Scientist: The target is the HicA protein, and the starting design is an 86-residue minibinder.

Target: MTVFKSRKVVSSLKRKGFVEEPRDHMTYTLCDEDGKLTTIWTKVSHNGQDINKYLIKQMSNQTRLSKEDFEDLINCPLSKEMYYKKLRDKGLL

Starting design: QLKKIKMSFYKDPETGKWILEARIEKNTLKILEGSKEFLKKELAYQLSDEENIEFLYSRLMGSNDPKGIKAFRKEMEKAVKKLKKQ

Co-folded model of the target and the binder:
């Protein structure tokens, strides 16, 4: 059963084009290739809670990825460029 | 004083893509672009969770006014109806 440390998820999101904004939760909004913020966003709790299977599914939906592709985004095989391409192919960019 | 948000739905003649924009006075936010099918699906996603509506509204307005968020939700629901008429 896959569980991510919050710290790993956050650092991966930042590397993959997400911009951090503190709100009620820490929010991560995807920045497009022109440097503009998009409507694609996800969140992580402030308390450093582990990202369990239910949160992984939620975050995969919010990032518009399958669960497997989201796990690859976090674990590195899915690069920022590959992610942008998937989003462009879906019409989200 | 509440500023009125207007939603515009149109086809870009140069790209052939449909565009959904939110506009308040001189500011605009392109919310979605793509096929009609994509816009229907994605707009349904945005409406499925109040946090999505609040996020989009705060991006456009810079505030979290509950009355404004409620009005914005209604505008998005109108856009869904327009898309379904197509």
């Amino acid at each position: 059963m896959t569980v991510f440390k919050s710290r790993k998820v956050v650092s991966s999101l930042k590397r993959k084009g997400f911009v951090e904004e503190p709100r009620d939760h820490m929010t991560y909004t995807l920045c497009d290739e022109d440097g503009k913020l998009t409507t694609i966003w996800t969140k992580v709790s402030h308390n450093g809670q582990d990202i369990n299977k239910y949160l992984i599914k939620q975050m995969s939906n919010q990032t518009r990825l399958s669960k497997e592709d989201f796990e690859d985004l976090i674990n590195c095989p899915l690069s920022k460029e590959m992610y942008y391409k998937k989003l462009r192919d879906k019409g989200l960019l | 004083q509440l500023k009125k948000i207007k939603m515009s739905f149109y086809k870009d003649p140069e790209t052939g893509k449909w565009i959904l924009e939110a506009r308040i006075e001189k500011n605009t936010l392109k919310i979605l672009e793509g096929s009609k099918e994509f816009l229907k699906k994605e707009l349904a996603y945005q409406l499925s969770d109040e946090e999505n509506i609040e996020f989009l509204y705060s991006r456009l307005m810079g505030s979290n006014d509950p009355k404004g968020i409620k009005a914005f939700r209604k505008e998005m629901e109108k856009a869904v109806k327009k898309l379904k008429k197509q």

How do they sit together?

Colleague: Every structure and every change in binding here is a computed prediction, not a measurement. In the binder's first helix, F38 and E42 touch target L92, E42 forms a salt bridge with target R64, and Y45 lies against that arginine. In its second helix, E51 meets target W41 and K43, F55 meets T29 and W41, and L56 meets T39. Binder S58 hydrogen-bonds to target R23, while binder R59 pairs with E21, rests on L37 and sits near the like-charged R23.

Scientist: Take E42V, E51Y and F55M, which replace both salt-bridging glutamates and the ring on target W41. Will the target be bound less tightly?

Colleague: Yes, less tightly, by prediction, and the variant has no reliable placement. Losing two charge pairs is a plausible cause, but the mutations can't be separated. The start remains the incumbent, our best so far.

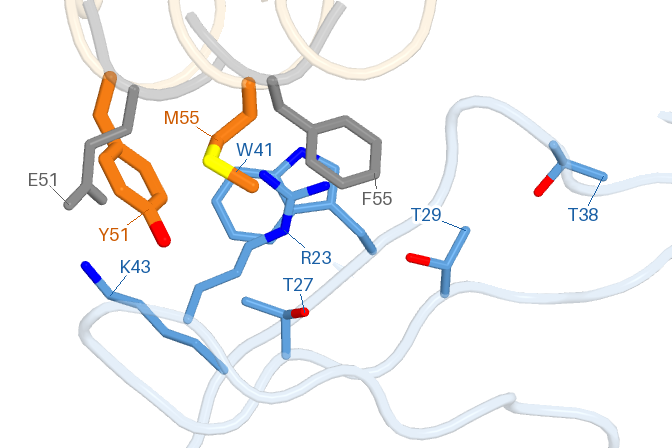
E51Y and F55M, laid onto the earlier design's pose near target T29, W41 and K43, with old side chains gray, new ones orange and target residues blue. These views use one predicted model apiece and draw its polar contacts as dashes; the description keeps to bonds found in a majority of the models.

Scientist: Binder E33, in the third strand, grazes target G91 and L93, and F55 covers T29 and W41. Is E33K with F55L a gain-of-binding variant?

Colleague: No, predicted binding is about neutral, so neither is kept. K33 stays marginal, and L55 touches only W41. Binder N52 gains a hydrogen bond to W41, while R59 loses its bridge to E21, so these may offset each other.

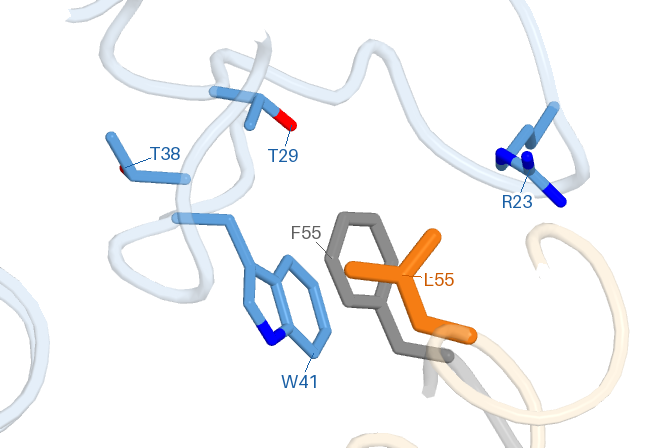
F55L with target R23, T29, T38 and W41.

Scientist: Binder loop residues E25 and S63 make no lasting target contact. Does E25G with S63Y leave binding unchanged?

Colleague: Yes, essentially unchanged in the model. Neither replacement engages the target, and the incumbent stands.

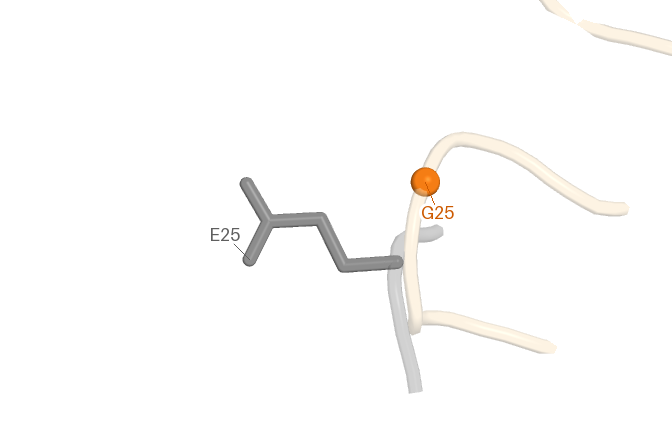
E25G, with no target residue close enough to draw.

Scientist: Binder E14 is in a loop off the interface, and S58 hydrogen-bonds to target R23. How would E14K with S58W change engagement?

Colleague: It strengthens predicted engagement, and both carry forward. W58 lies against target E21 and R23, F55 adds target T27, and binder N64 hydrogen-bonds to R23. The broad indole probably suits those long side chains, especially arginine's flat end. K14 makes no steady contact, though its share isn't isolated.

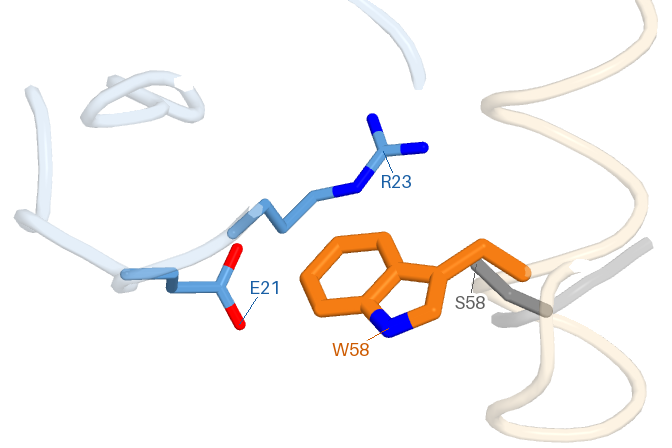
S58W with target E21 and R23.

Scientist: Now E33K, Y45Q and E54I. Binder E33 and E54 skim target G91 and R23 respectively, and Y45 rests on R64. Better, worse or tie?

Colleague: Worse, as predicted, so all are dropped. K33 hydrogen-bonds to the backbone of target L93, and I54 stays marginal. Binder L29 and I31 gain target T39, and N52 gains W41. But Q45 leaves R64 and binder F38 leaves G91. The missing ring at 45 is a suspect, though not the only one.

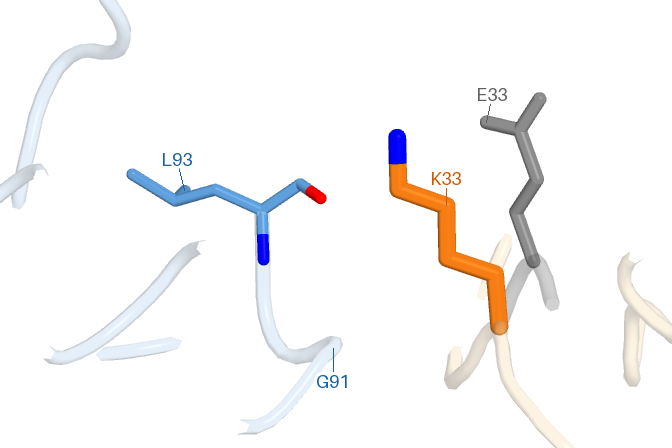
E33K with target G91 and L93.

Scientist: In the incumbent, F55 sits among target T27, T39 and W41. Will the target be bound less tightly after F55W?

Colleague: Yes, far less tightly in the prediction, with no dependable pose. The indole is probably too bulky here, since the smaller leucine was tolerated in an earlier pair.

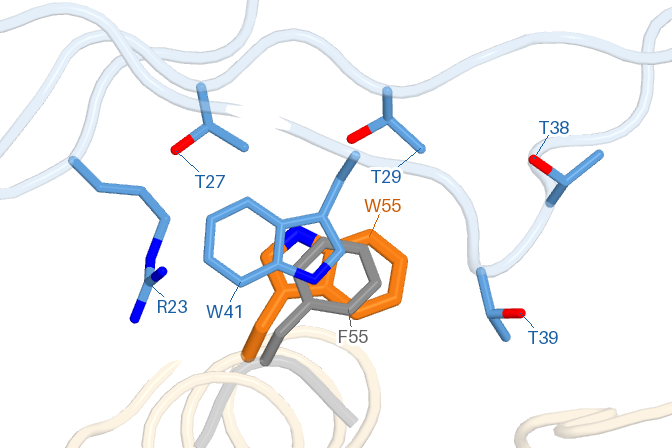
F55W with target T27, T29, T39 and W41 among its neighbours.

Scientist: Binder I19, in the second strand, has no regular target contact. Should I19V count as a gain?

Colleague: No, computed binding is neutral. Valine trims one carbon away from the interface, and the incumbent stays.

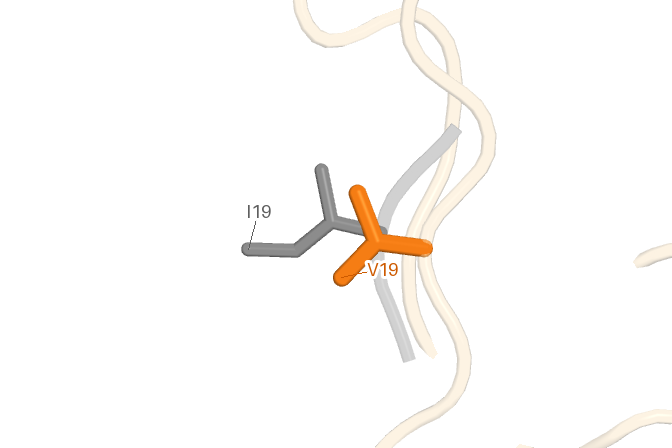
I19V, with no target residue near enough to show.

Scientist: Binder E42 forms the salt bridge to target R64. Does E42R leave binding unchanged?

Colleague: No, predicted binding falls sharply, and the model can't settle on a placement. Facing one arginine with another likely turns attraction into repulsion. E42 stays.

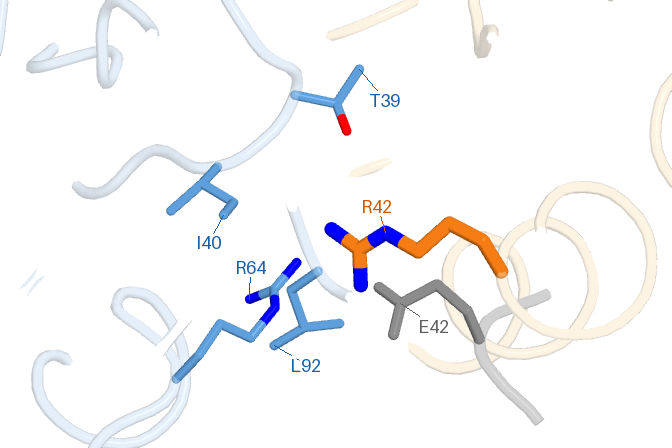
E42R with target T39, I40, R64 and L92.

Scientist: Binder E51 touches target W41 and pairs with K43. R59 pairs with E21, hydrogen-bonds to T29 and touches L37. How would E51D with R59H change engagement?

Colleague: It greatly weakens modelled engagement, leaving no trustworthy pose, so both are discarded. Aspartate keeps the charge but shortens the reach, and histidine is shorter and mostly uncharged. Either could break a salt bridge.

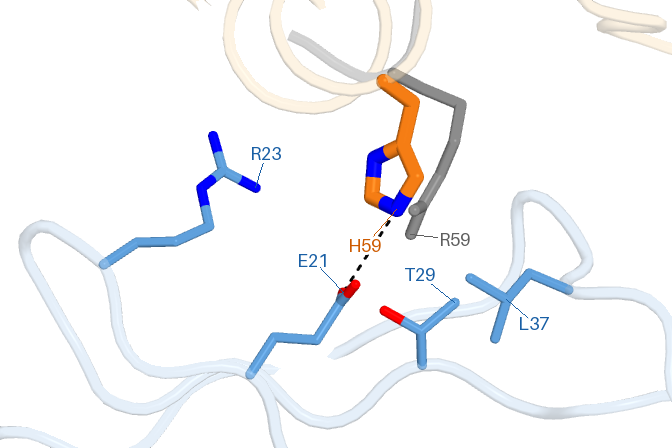
R59H with target E21, R23, T29 and L37.

Scientist: Binder N64, in a loop, hydrogen-bonds to target R23. Is N64E better, worse or a tie?

Colleague: Better, by prediction, and it becomes the incumbent. E64 forms a salt bridge with R23. That apparently outweighs both its closeness to the negative target D24 and binder R59's lost contact with L37.

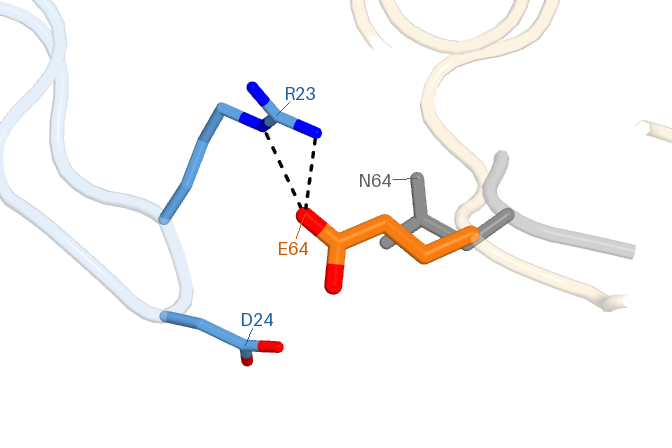
N64E with target R23 and D24.

Scientist: Binder Y45 now rests on target R64 and hydrogen-bonds to the backbone of N61. Will Y45L loosen binding?

Colleague: Yes, it is expected to, so tyrosine stays. L45 holds neither contact, and a new hydrogen bond from binder N52 to target W41 doesn't compensate. Being hydrophobic seems insufficient here, as a flat ring can lie along arginine in a way leucine can't.

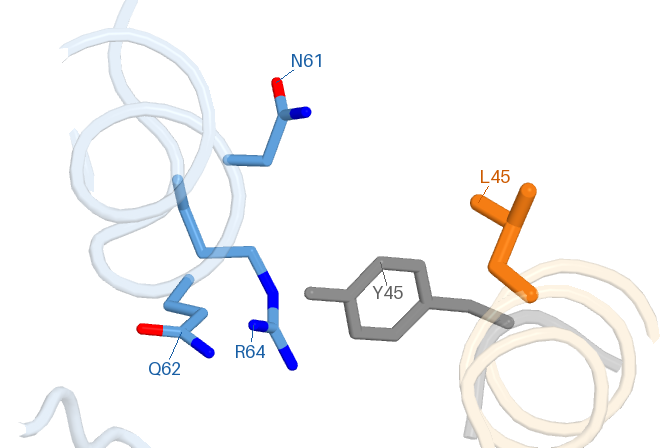
Y45L with target N61, Q62 and R64.

Scientist: Binder W58 spans target E21 and R23. Is W58Y a gain-of-binding variant?

Colleague: No, it loses a great deal of predicted binding and is set aside. Y58 keeps R23 but not E21, while binder F55 adds target T29. The smaller ring presumably can't cover both, although that hardly explains so large a drop.

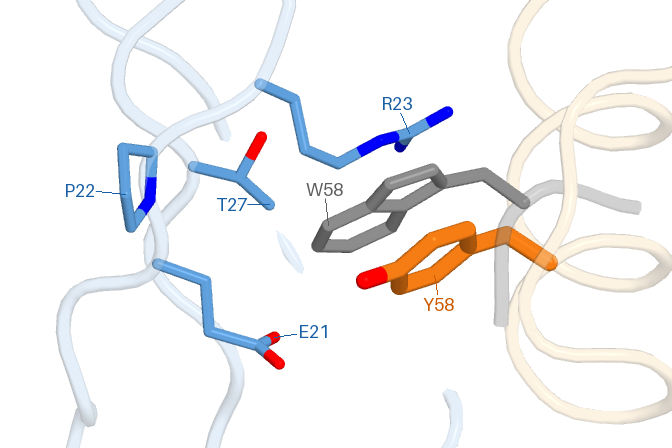
W58Y with target E21, P22, R23 and T27.

Scientist: Consider K26D, F38L and Y45F. Binder K26 is in a loop without steady target contact, F38 touches target G91 and L92, and Y45 has R64 and N61. Is binding unchanged?

Colleague: No, predicted binding rises greatly, and all three enter the incumbent. D26 stays off the interface, L38 keeps only G91, and F45 keeps R64 without the hydrogen bond. The binder's third strand also engages: L29 touches target T39, I31 makes a backbone hydrogen bond to it, and L32 meets L92. The smaller L38 may let that strand settle, but no single mutation can take the credit.

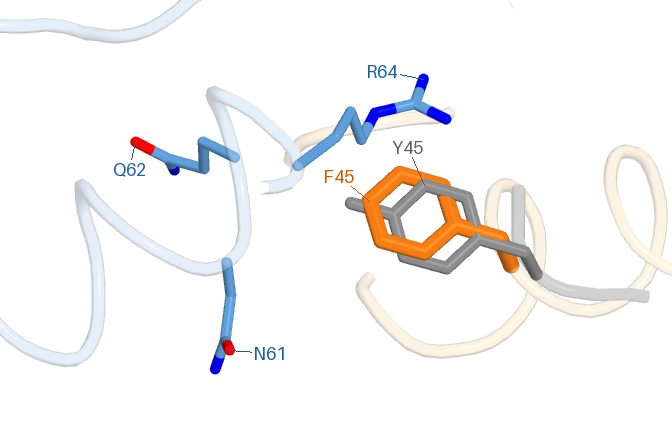
Y45F with target N61, Q62 and R64.

Scientist: Binder E33 brushes target G91, and K41, in the first helix, has no stable contact. How would E33R with K41N change engagement?

Colleague: It weakens computed engagement, so neither is adopted. Neither new residue engages further. Target L92 loses binder L32 but gains L38 and E42, so the contacts offer no clear explanation.

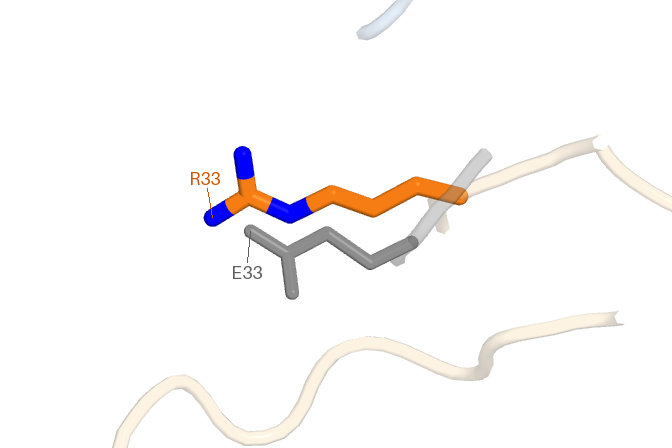
E33R, with no target residue within drawing range.

Scientist: Try E42K, E51K and N52H. The binder's glutamates pair with target R64 and K43, and N52 only just reaches W41. Better, worse or tie?

Colleague: Far worse in the prediction, with no credible placement, and the incumbent holds. Both lysines would face positive partners, which fits the E42R result. The histidine's part is unknown.

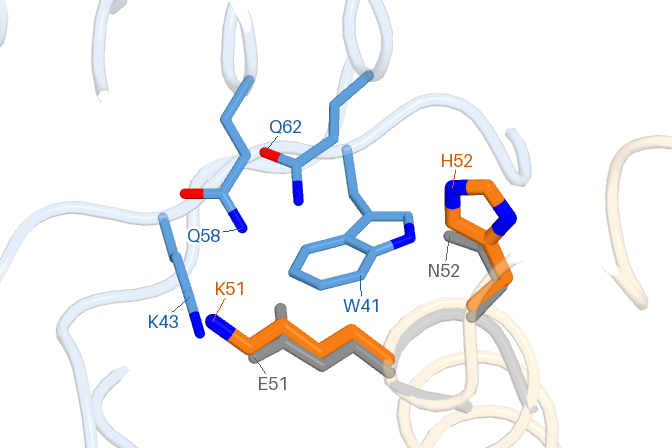
E51K and N52H, laid onto the earlier design's pose near target W41, K43, Q58 and Q62.

Scientist: Binder L32 sits against target L92. Will the target be bound less tightly after L32E?

Colleague: Yes, far less tightly, as modelled, so leucine stays. E32 pairs with target K36, and binder E42 and E51 gain hydrogen bonds to target T39 and Q58. Yet binder L29, I31 and F55 all lose T39. The charge probably pulls the strand from its hydrophobic seat, at a cost the new polar contacts can't repay.

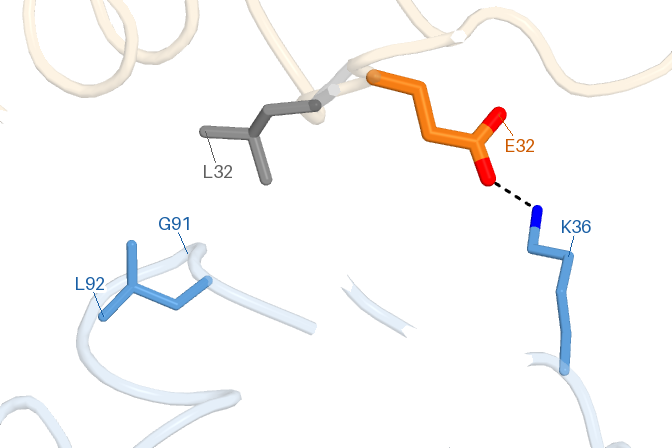
L32E with target K36, G91 and L92.

Scientist: Binder S63, in a loop, and K82, in the third helix, lack steady target contacts. Does S63E with K82E gain binding?

Colleague: No, predicted binding is about neutral, and neither is retained. Both stay off the interface. Binder E64 is no longer close to target D24, without evident benefit.

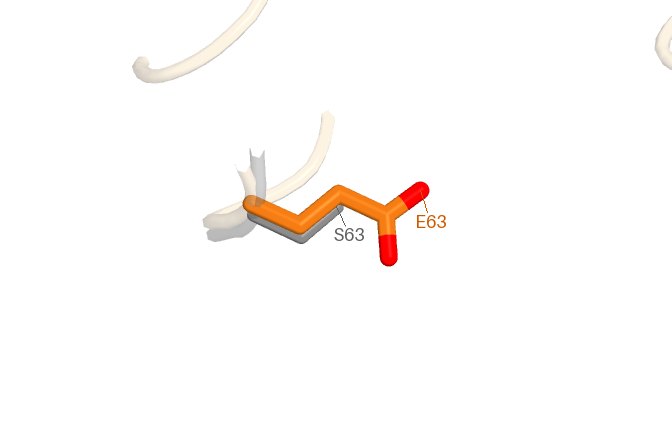
S63E, with no target residue close enough to appear.

Scientist: Which design comes out best overall?

Colleague: The one carrying E14K, K26D, F38L, Y45F, S58W and N64E. It is predicted to bind far better than the start, with a confidently modelled interface.

Final design: QLKKIKMSFYKDPKTGKWILEARIEDNTLKILEGSKELLKKELAFQLSDEENIEFLYWRLMGSEDPKGIKAFRKEMEKAVKKLKKQ

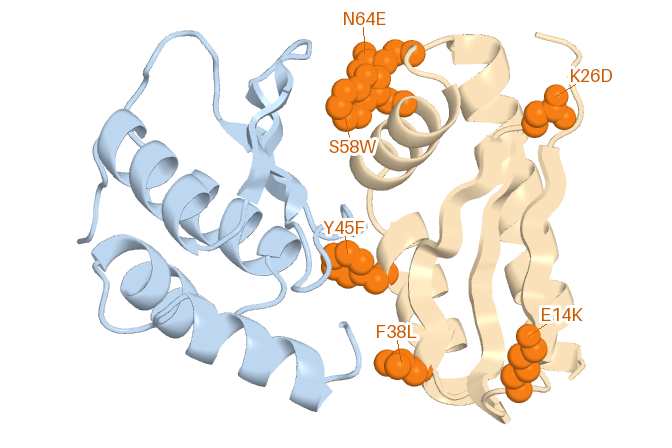
The whole final complex, with the target pale blue, the binder pale orange and side chains that differ from the start as orange spheres.

Scientist: So what does this target want from a binder?

Colleague: The predictions favor charges that complement its own: binder E42 for target R64, E51 for K43, E64 for R23 and R59 for E21. The evidence for E51 and R59 comes only from combined mutations.

They favor rings fitted to each site: phenylalanine at binder 45 along target R64, phenylalanine at 55 among T27, T39 and W41, and tryptophan at 58 across E21 and R23. Hydrophobic side chains complete the interface, with binder L29 and L56 on target T39, L32 on L92 and L38 on G91, beside the backbone hydrogen bond from I31 to T39.

They disfavor positive charge at binder 42 and probably 51, glutamate at 32, a non-aromatic residue at 45, tryptophan at 55 and tyrosine at 58. Variants that change only residues away from the target mostly make little predicted difference.